Designing a minibinder against a putative endonuclease from Gammaproteobacteria

Target sequence: MEKEAACQWHLYVIEMANGALYTGITTDVERRLAEHRAGRGAKALRGKGPLQLVYQQAVGDRGEALRLEAGVKRLSAQGKRRWMAERRVKA

Starting binder: SLAKIFEALFKKSPEDALDKMKSYAEELAKNGDLEGIKEFKSAFIEFFIDNSENGSSAFNEFFKSEEAAYAFEIKYDDIEDLADEYLEANQ

Here is the predicted structure of the unmutated complex.
């Protein structure tokens, strides 16, 4: 249990009630989404519910996830939506 | 450079390093130093990417436990969100 510390990082995207997008990384998407919905997560998401998980993918180690997150965050909202749509189609 | 300062902080006391990085970003924001916040954000992100990819033994040892990985998720989000909030408010 303890020796299998989570090395698998995920990238996820949450859509806020106003249509804005939040990009994050975590080792457990379901736990992190629950924390955001409960108001214990990112301050940027407080009061912005209902929150909808609109994308997630397994990435790999922390460095890979951080690099992917930084790349996605540089995209405009429209760019993020296009980026996500392209990956869903090619999956 | 900021990267060398971050490296020294993390090596000396990993538990305090993130809090000190956050305090530095808060001071830049308090002073209205938009260029400083841009430089901070870039250096902060690259520091953690580089250290995760390069496998520094002190860095990796800090993140072996699930508690440390989770604390990193939270504190990393807080610092990144703080920088983003100030940049968006002052564009």
């Amino acid at each position: 249990m303890e020796k299998e510390a989570a090395c698998q990082w995920h990238l996820y995207v949450i859509e806020m009630a106003n249509g804005a997008l939040y990009t994050g990384i975590t080792t457990d998407v379901e736990r992190r989404l629950a924390e955001h919905r409960a108001g214990r997560g990112a301050k940027a998401l407080r009061g912005k519910g209902p929150l909808q998980l609109v994308y997630q993918q397994a990435v790999g180690d922390r460095g890979e996830a951080l690099r992917l997150e930084a790349g996605v965050k540089r995209l405009s909202a429209q760019g993020k939506r296009r980026w996500m749509a392209e990956r869903r189609v090619k999956a | 450079s900021l990267a060398k300062i971050f490296e020294a902080l993390f090596k000396k006391s990993p538990e305090d390093a993130l809090d000190k990085m956050k305090s530095y970003a808060e001071e830049l924001a308090k002073n209205g130093d938009l260029e400083g916040i841009k430089e901070f954000k870039s250096a902060f992100i690259e520091f953690f990417i580089d250290n995760s990819e390069n496998g520094s033994s002190a860095f990796n040892e800090f993140f072996k436990s699930e508690e440390a990985a989770y604390a990193f998720e939270i504190k990393y989000d807080d610092i990144e969100d703080l920088a983003d909030e100030y940049l968006e408010a002052n564009q």

All structures here are computed, and each effect on binding is a judgment drawn from a predicted interface, not a measurement.

Trial 1. The starting binder is the first parent, the best design so far. Its Phe59 rests against target Arg62, while its Tyr70 lies along target Arg31 and Glu35 and hydrogen-bonds to the latter. Evaluate F59Q with Y70E: is the predicted binder better, worse or equivalent? Result: Much worse, with no reliable binding pose. Two aromatic surfaces are gone, and a carboxylate at position 70 may repel target Glu35, but the two effects cannot be separated. The parent stays.

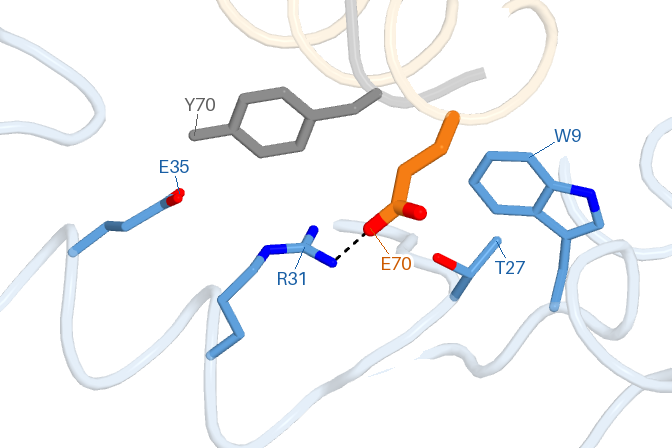
Y70E near target Arg31 and Glu35, with the old side chain in gray, the new one in orange and target residues in blue. Each close-up shows one of several predicted models, with close polar atoms joined by dashes; the text counts only contacts that most of the models share.

Trial 2. Lys64, in the binder's fourth helix, makes no lasting contact with the target. Is predicted binding worse or better with K64S? Result: Far worse, and the substitution is dropped. The model cannot place the binder with confidence, which the contacts do not explain. Serine's weak preference for helices is one possible cause.

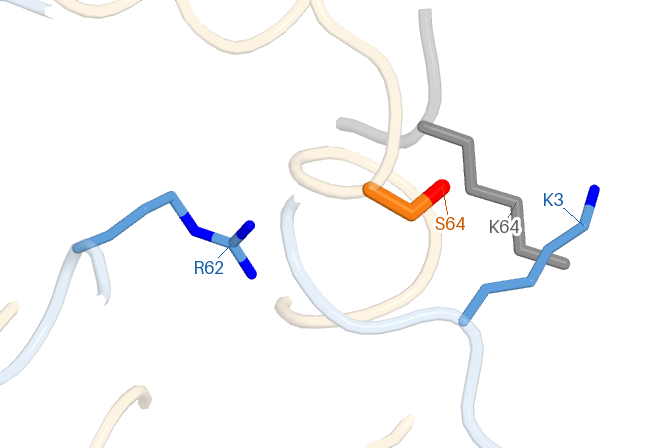
K64S with target Lys3 and Arg62.

Trial 3. Binder Phe63 touches target Arg62, and binder Phe72 sits against target Trp9, Arg62 and Leu66. Binder Glu73 touches target Trp9, hydrogen-bonds to Thr26 and the Thr27 backbone, and forms a salt bridge with Arg31. Is the binder expected to bind better with F63W, F72W and E73T? Result: No, much worse, so all three are discarded. No dependable pose emerges. The tryptophans may be too bulky, and threonine lacks the reach and charge of glutamate, but any of these could be responsible.

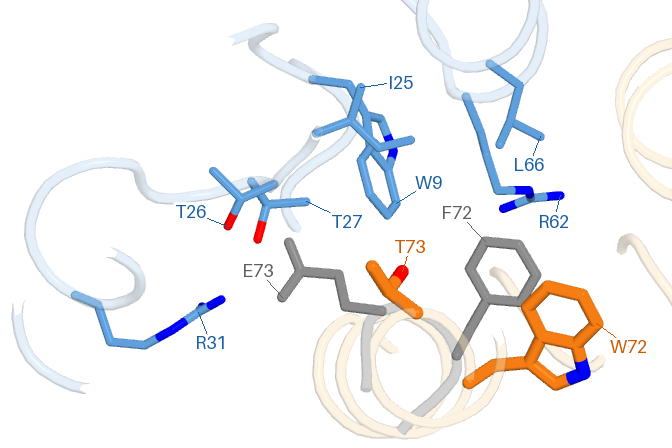
E73T and F72W overlaid on the parent's pose, near target Trp9, Thr26, Arg31, Arg62 and Leu66.

Trial 4. Binder Lys64 has no steady partner, Tyr70 contacts target Arg31 and Glu35, and binder Asp81 touches and hydrogen-bonds to target Tyr22. Evaluate K64H, Y70W and D81E: a better, worse or equivalent binder in the model? Result: Far worse, and the parent stands. The binding position becomes uncertain. Tryptophan and glutamate both need more room than the residues they replace, though no one substitution can be blamed.

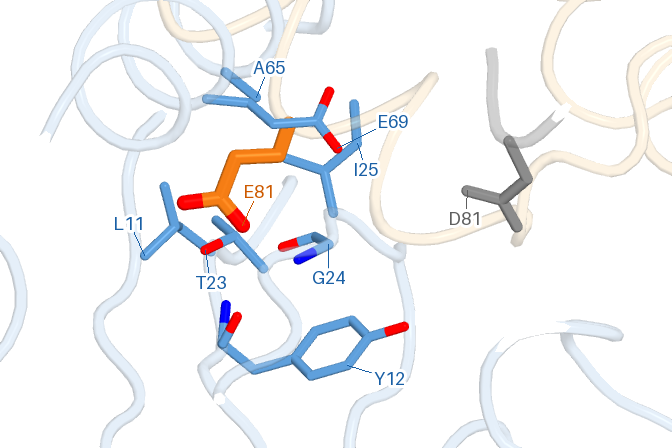
D81E overlaid on the parent's pose, near target Tyr12, Ile25 and Glu69.

Trial 5. Binder Phe48 grazes target Leu66, and binder Glu66 grazes target Glu4. Binder Asp77 forms a salt bridge with target Arg32, although it also lies near the like charge of target Glu69. Is computed binding worse or better with F48Y, E66S and D77Q? Result: Much worse, and none is kept. The model finds no convincing complex. Neutralizing Asp77 removes the clearest interaction of the three, which makes it a suspect but proves nothing.

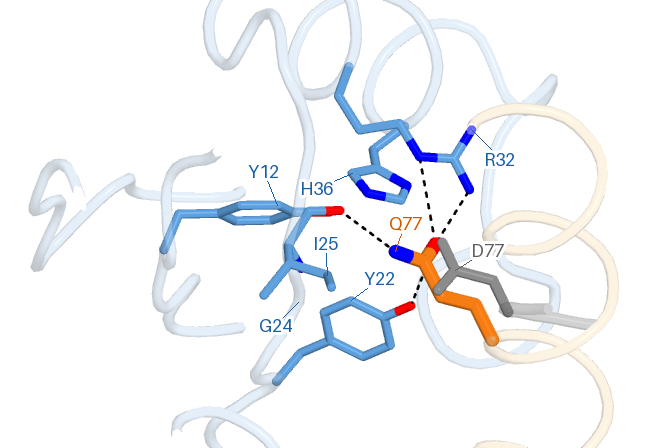
D77Q near target Tyr22, Arg32 and His36.

Trial 6. Binder Phe59, in the fourth helix, lies against target Arg62. Does the model have the binder binding better with F59M? Result: No, about the same, so Phe59 remains. Met59 only brushes target Arg62, and binder Phe72 loses its contact with target Leu66. A ring at position 59 appears dispensable, at least when another hydrophobic side chain replaces it.

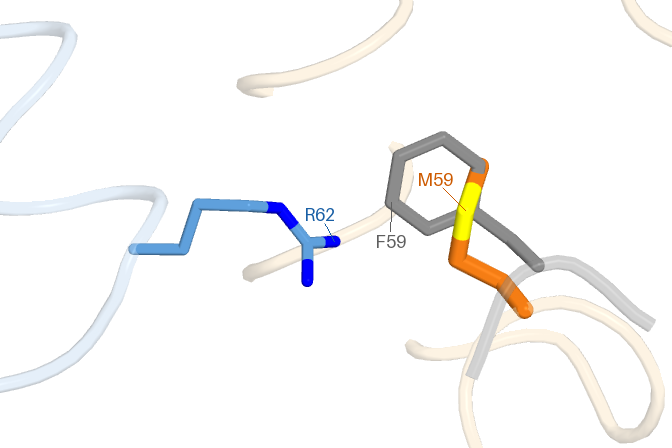
F59M beside target Arg62.

Trial 7. Ile49, in the binder's third helix, nestles against target Leu66 and Arg67, while binder Lys64 has no regular contact. Evaluate I49F with K64A: better, worse or equivalent, as predicted? Result: Far worse, and the parent is unchanged. No pose can be trusted. A rigid ring may not fit the space that isoleucine fills, but this trial cannot exclude an effect from position 64.

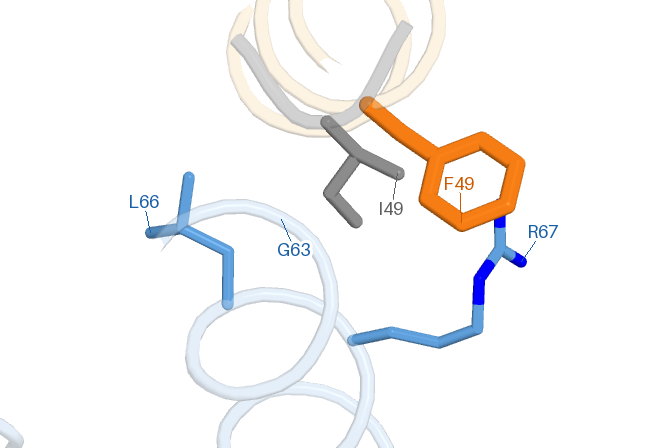
I49F overlaid on the parent's pose, near target Gly63, Leu66 and Arg67.

Trial 8. Glu80, in the binder's fifth helix, lies against target Lys73 and forms a salt bridge with it, while sitting close to target Glu69. Is binding predicted to be worse or better with E80T? Result: Better, and this variant becomes the parent. Thr80 hardly reaches target Lys73, and binder Glu73 gains a salt bridge with target Arg32. A short, neutral side chain probably relieves repulsion from Glu69. That relief and the new pairing seem to outweigh the lost salt bridge.

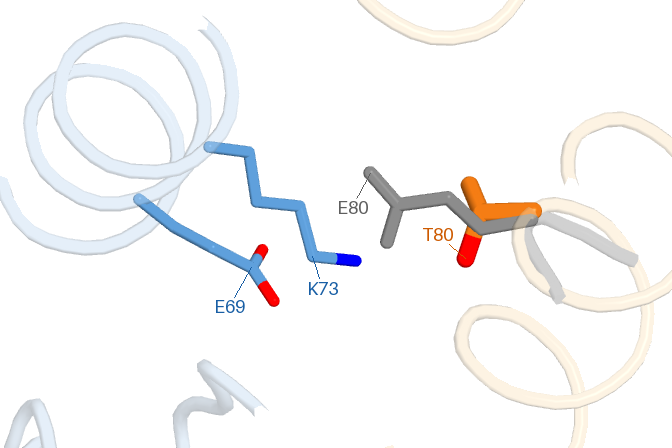
E80T with target Glu69 and Lys73.

Trial 9. Binder Asp81 sits against target Tyr22 and hydrogen-bonds to it. Is the binder predicted to bind better with D81Q? Result: No, about the same, and Asp81 is retained. Gln81 contacts target Ala42 instead, binder Asp77 picks up a hydrogen bond to Tyr22, and binder Ser52 no longer rests against target Arg62. The neighboring aspartate may compensate by taking over the bond to the tyrosine.

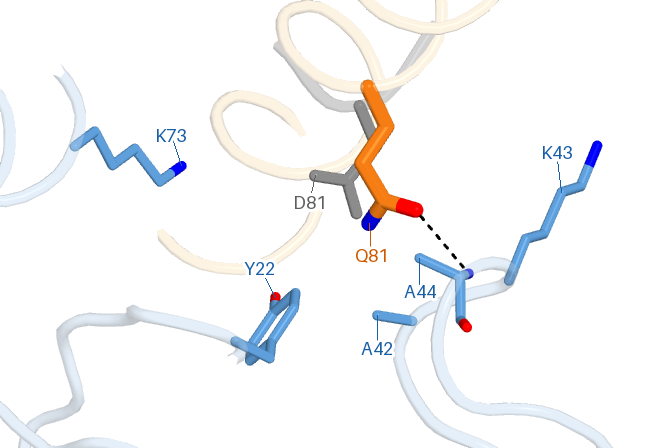
D81Q near target Tyr22, Ala42 and Lys73.

Trial 10. Binder Glu53 forms a salt bridge with target Arg67, and binder Ile74 just reaches target Arg32. Evaluate E53K with I74D: is the modelled binder better, worse or equivalent? Result: Worse, so the pair is set aside. The binder adopts a different pose, with Lys53 against target Arg67 and Asp74 touching target Lys43 and hydrogen-bonding to its backbone. The lost salt bridge could contribute, but with two substitutions and a shifted binder the cause is unclear.

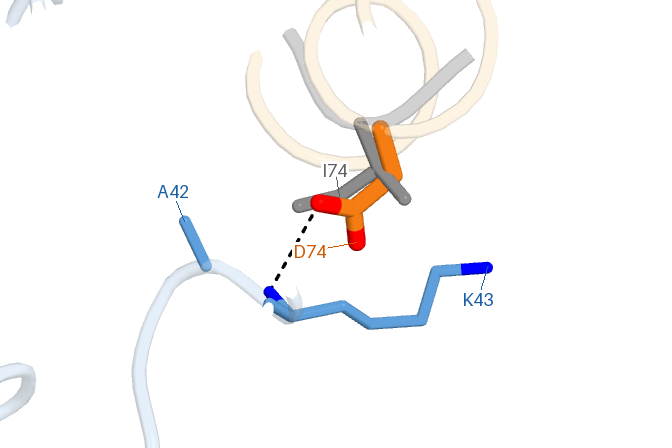
I74D near target Ala42 and Lys43, with the parent overlaid on the variant's pose.

Trial 11. In the binder's third helix, Phe48 skims target Leu66, Ile49 contacts target Leu66 and Arg67, and Ser52 touches and hydrogen-bonds to target Arg62. Is expected binding worse or better with F48Y, I49V and S52R? Result: Much worse, and all are dropped. The model settles on no clear arrangement. Arginine would bring bulk and positive charge up to target Arg62, and valine offers less hydrophobic surface than isoleucine, but their shares are unknown.

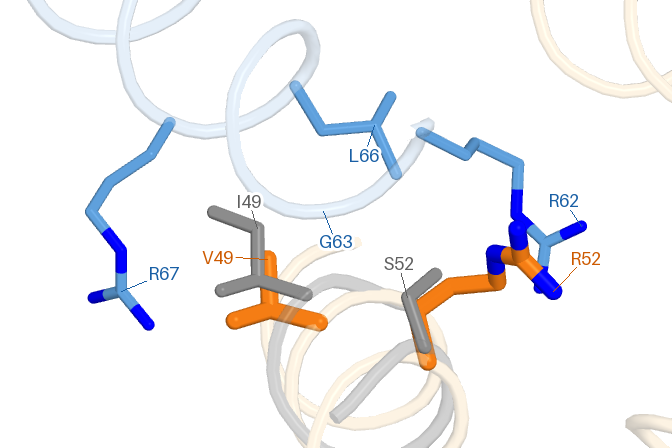
S52R and I49V overlaid on the parent's pose, near target Arg62, Leu66 and Arg67.

Trial 12. Binder Tyr70 lies along target Arg31 and Glu35, with a hydrogen bond to Glu35. Does the binder bind better in the prediction with Y70F? Result: No, worse, and Tyr70 stays. Phe70 still touches target Arg31 but loses Glu35 altogether. Since only the hydroxyl is removed, this parent probably benefits from a hydrogen-bond donor facing that carboxylate.

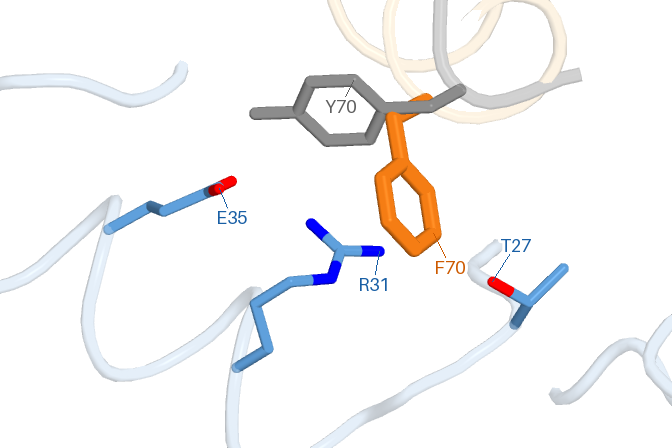
Y70F near target Thr27, Arg31 and Glu35.

Trial 13. Ser23, in the binder's second helix, has no stable target contact, and Ala69, in its fifth, lightly touches target Trp9. Evaluate S23A with A69I: a better, worse or equivalent predicted binder? Result: Better, and both enter the parent. Ala23 remains out of contact, while Ile69 settles against target Trp9, as does binder Phe72. Binder Glu73 gains a hydrogen bond to target Thr27 and trades its Arg32 salt bridge for a backbone hydrogen bond. Binder Tyr70 lets go of target Glu35, so that contact is not essential. Fuller hydrophobic cover of Trp9 is a plausible reason for the gain, although Ala23 could help by steadying its helix.

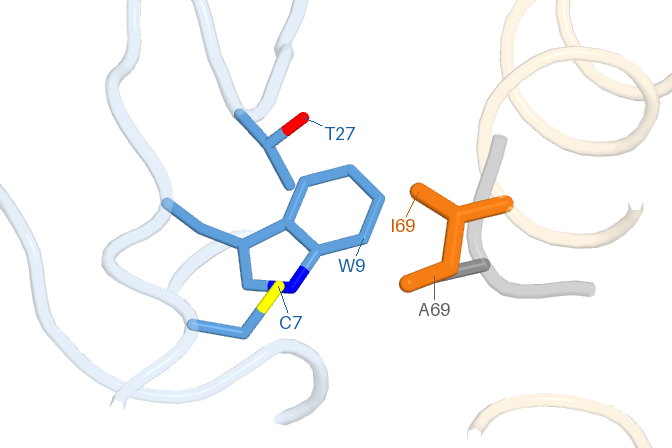
A69I near target Cys7, Trp9 and Thr27.

Trial 14. Binder Phe63 leans on target Arg62, while binder Ile74 and Thr80 make only glancing contact with target Arg32 and Lys73, respectively. Is modelled binding worse or better with F63K, I74R and T80W? Result: Far worse, and the parent holds. No credible pose is found. Two new positive charges would face target arginines, and tryptophan may crowd position 80, though none is tested alone.

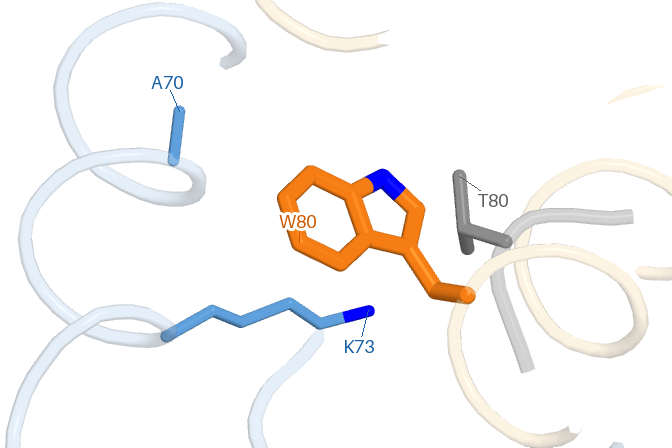
T80W with target Ala70 and Lys73.

Trial 15. Binder Phe48 is at the fringe of target Leu66. Binder Asp77 hydrogen-bonds to target Tyr22 and pairs with Arg32, with target Glu69 nearby. Is the binder computed to bind better with F48Y and D77S? Result: No, much worse, and neither is kept. The complex is left without a well-defined pose. Serine gives up the salt bridge, but both replacements of Asp77 come with F48Y, which also appears in trial 11. The hydroxyl added at position 48 is thus an equally plausible cause.

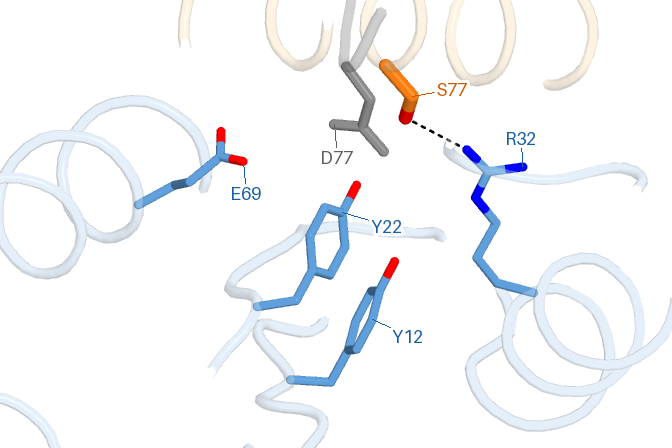
D77S near target Tyr22, Arg32 and Glu69.

Trial 16. In this parent, binder Lys64 brushes target Lys3. Evaluate K64A: better, worse or equivalent in predicted binding? Result: Equivalent, and Lys64 stays. Ala64 has no steady contact, and binder Glu73 loses its backbone hydrogen bond to target Arg32. The lysine appears unnecessary, and alanine may suit the helix better than serine does. This also casts suspicion on I49F in trial 7, although the parents differ.

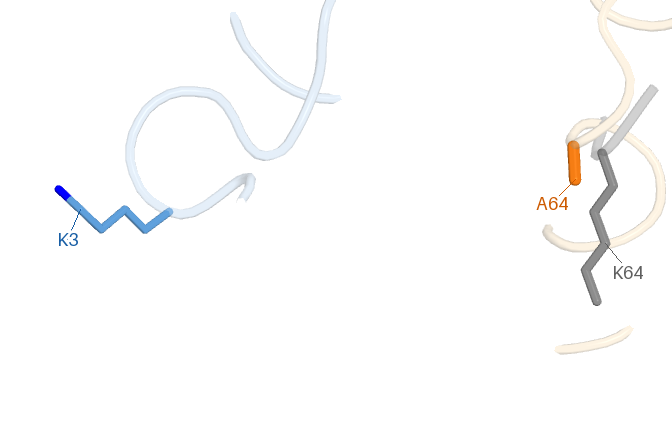
K64A with target Lys3.

Trial 17. Binder Glu53 pairs with target Arg67, binder Tyr70 rests on target Arg31, and binder Ile74 grazes target Arg32. Is predicted binding worse or better with E53K, Y70K and I74D? Result: Better, and all three are carried forward. Lys53 forms a salt bridge with target Asp61, and Asp74 forms one with target Arg32. Lys70 lies against target Glu35 in a salt bridge and hydrogen-bonds to the Arg40 backbone. Binder Ile69 gains contact with target Thr27, and binder Glu73 regains its Arg32 salt bridge. There are costs: hydrogen bonds from binder Ser52 to target Arg62 and binder Glu73 to target Thr27 are lost, and binder Lys22, Lys70 and Asp74 sit near the like charges of target Lys43, Arg32 and Glu35, respectively. Lys70 and Asp74 together probably complement the neighboring Glu35 and Arg32. E53K and I74D fare worse in trial 10, but that parent also lacks S23A and A69I, so Y70K cannot take sole credit.

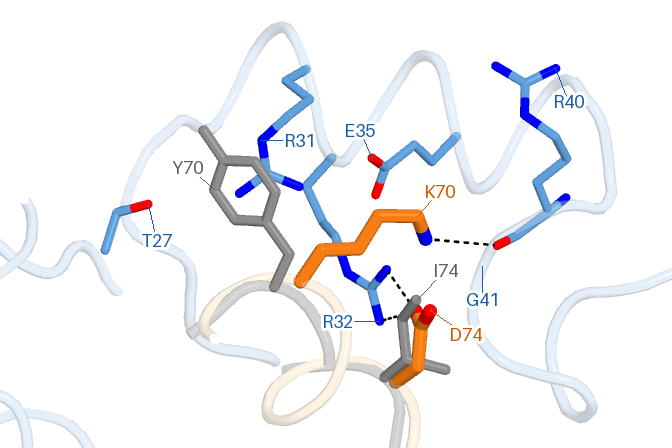
Y70K and I74D near target Arg31, Arg32, Glu35 and Arg40.

The best design overall carries S23A, E53K, A69I, Y70K, I74D and E80T. It is predicted to bind far better than the starting binder, and its interface is modelled with confidence.

Final binder: SLAKIFEALFKKSPEDALDKMKAYAEELAKNGDLEGIKEFKSAFIEFFIDNSKNGSSAFNEFFKSEEAIKAFEDKYDDITDLADEYLEANQ

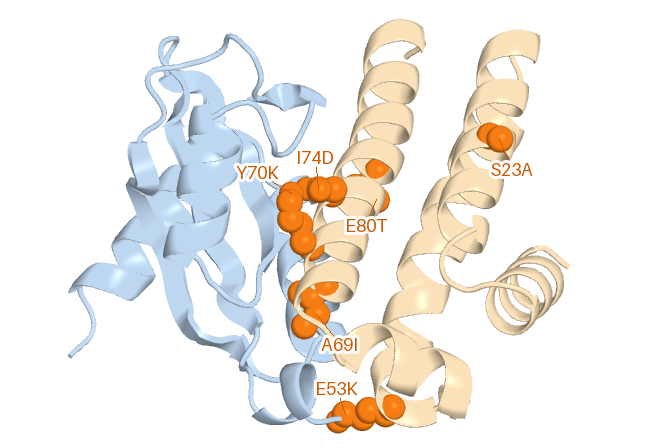
The whole final complex, with the target in pale blue, the binder in pale orange and side chains that differ from the start as orange spheres.

Against this target, the predictions favor hydrophobic side chains over Trp9, Leu66 and the stems of Arg62 and Arg67. Binder Ile69 and Phe72 cover Trp9, Phe63 and Phe72 meet Arg62, and Ile49 and Tyr76 meet Leu66, with Ile49 also reaching Arg67. Beside these, the favored design matches charges locally. It places acids at binder positions 73, 74 and 77 toward target Arg32, with Glu73 also engaging Arg31 and Thr26, and lysines at 53 and 70 toward target Asp61 and Glu35. Binder position 80 does better short and neutral than acidic beside target Glu69, and position 81 accepts aspartate or glutamine.

The predictions argue against phenylalanine in place of tyrosine at binder position 70, and against serine at 64. More tentatively, since these come only in combinations, they disfavor larger rings at 49, 63, 72 and 80, tyrosine at 48, an acid at 70, positive charges at 52, 63 and 74, and removal of the acids at 73 and 77.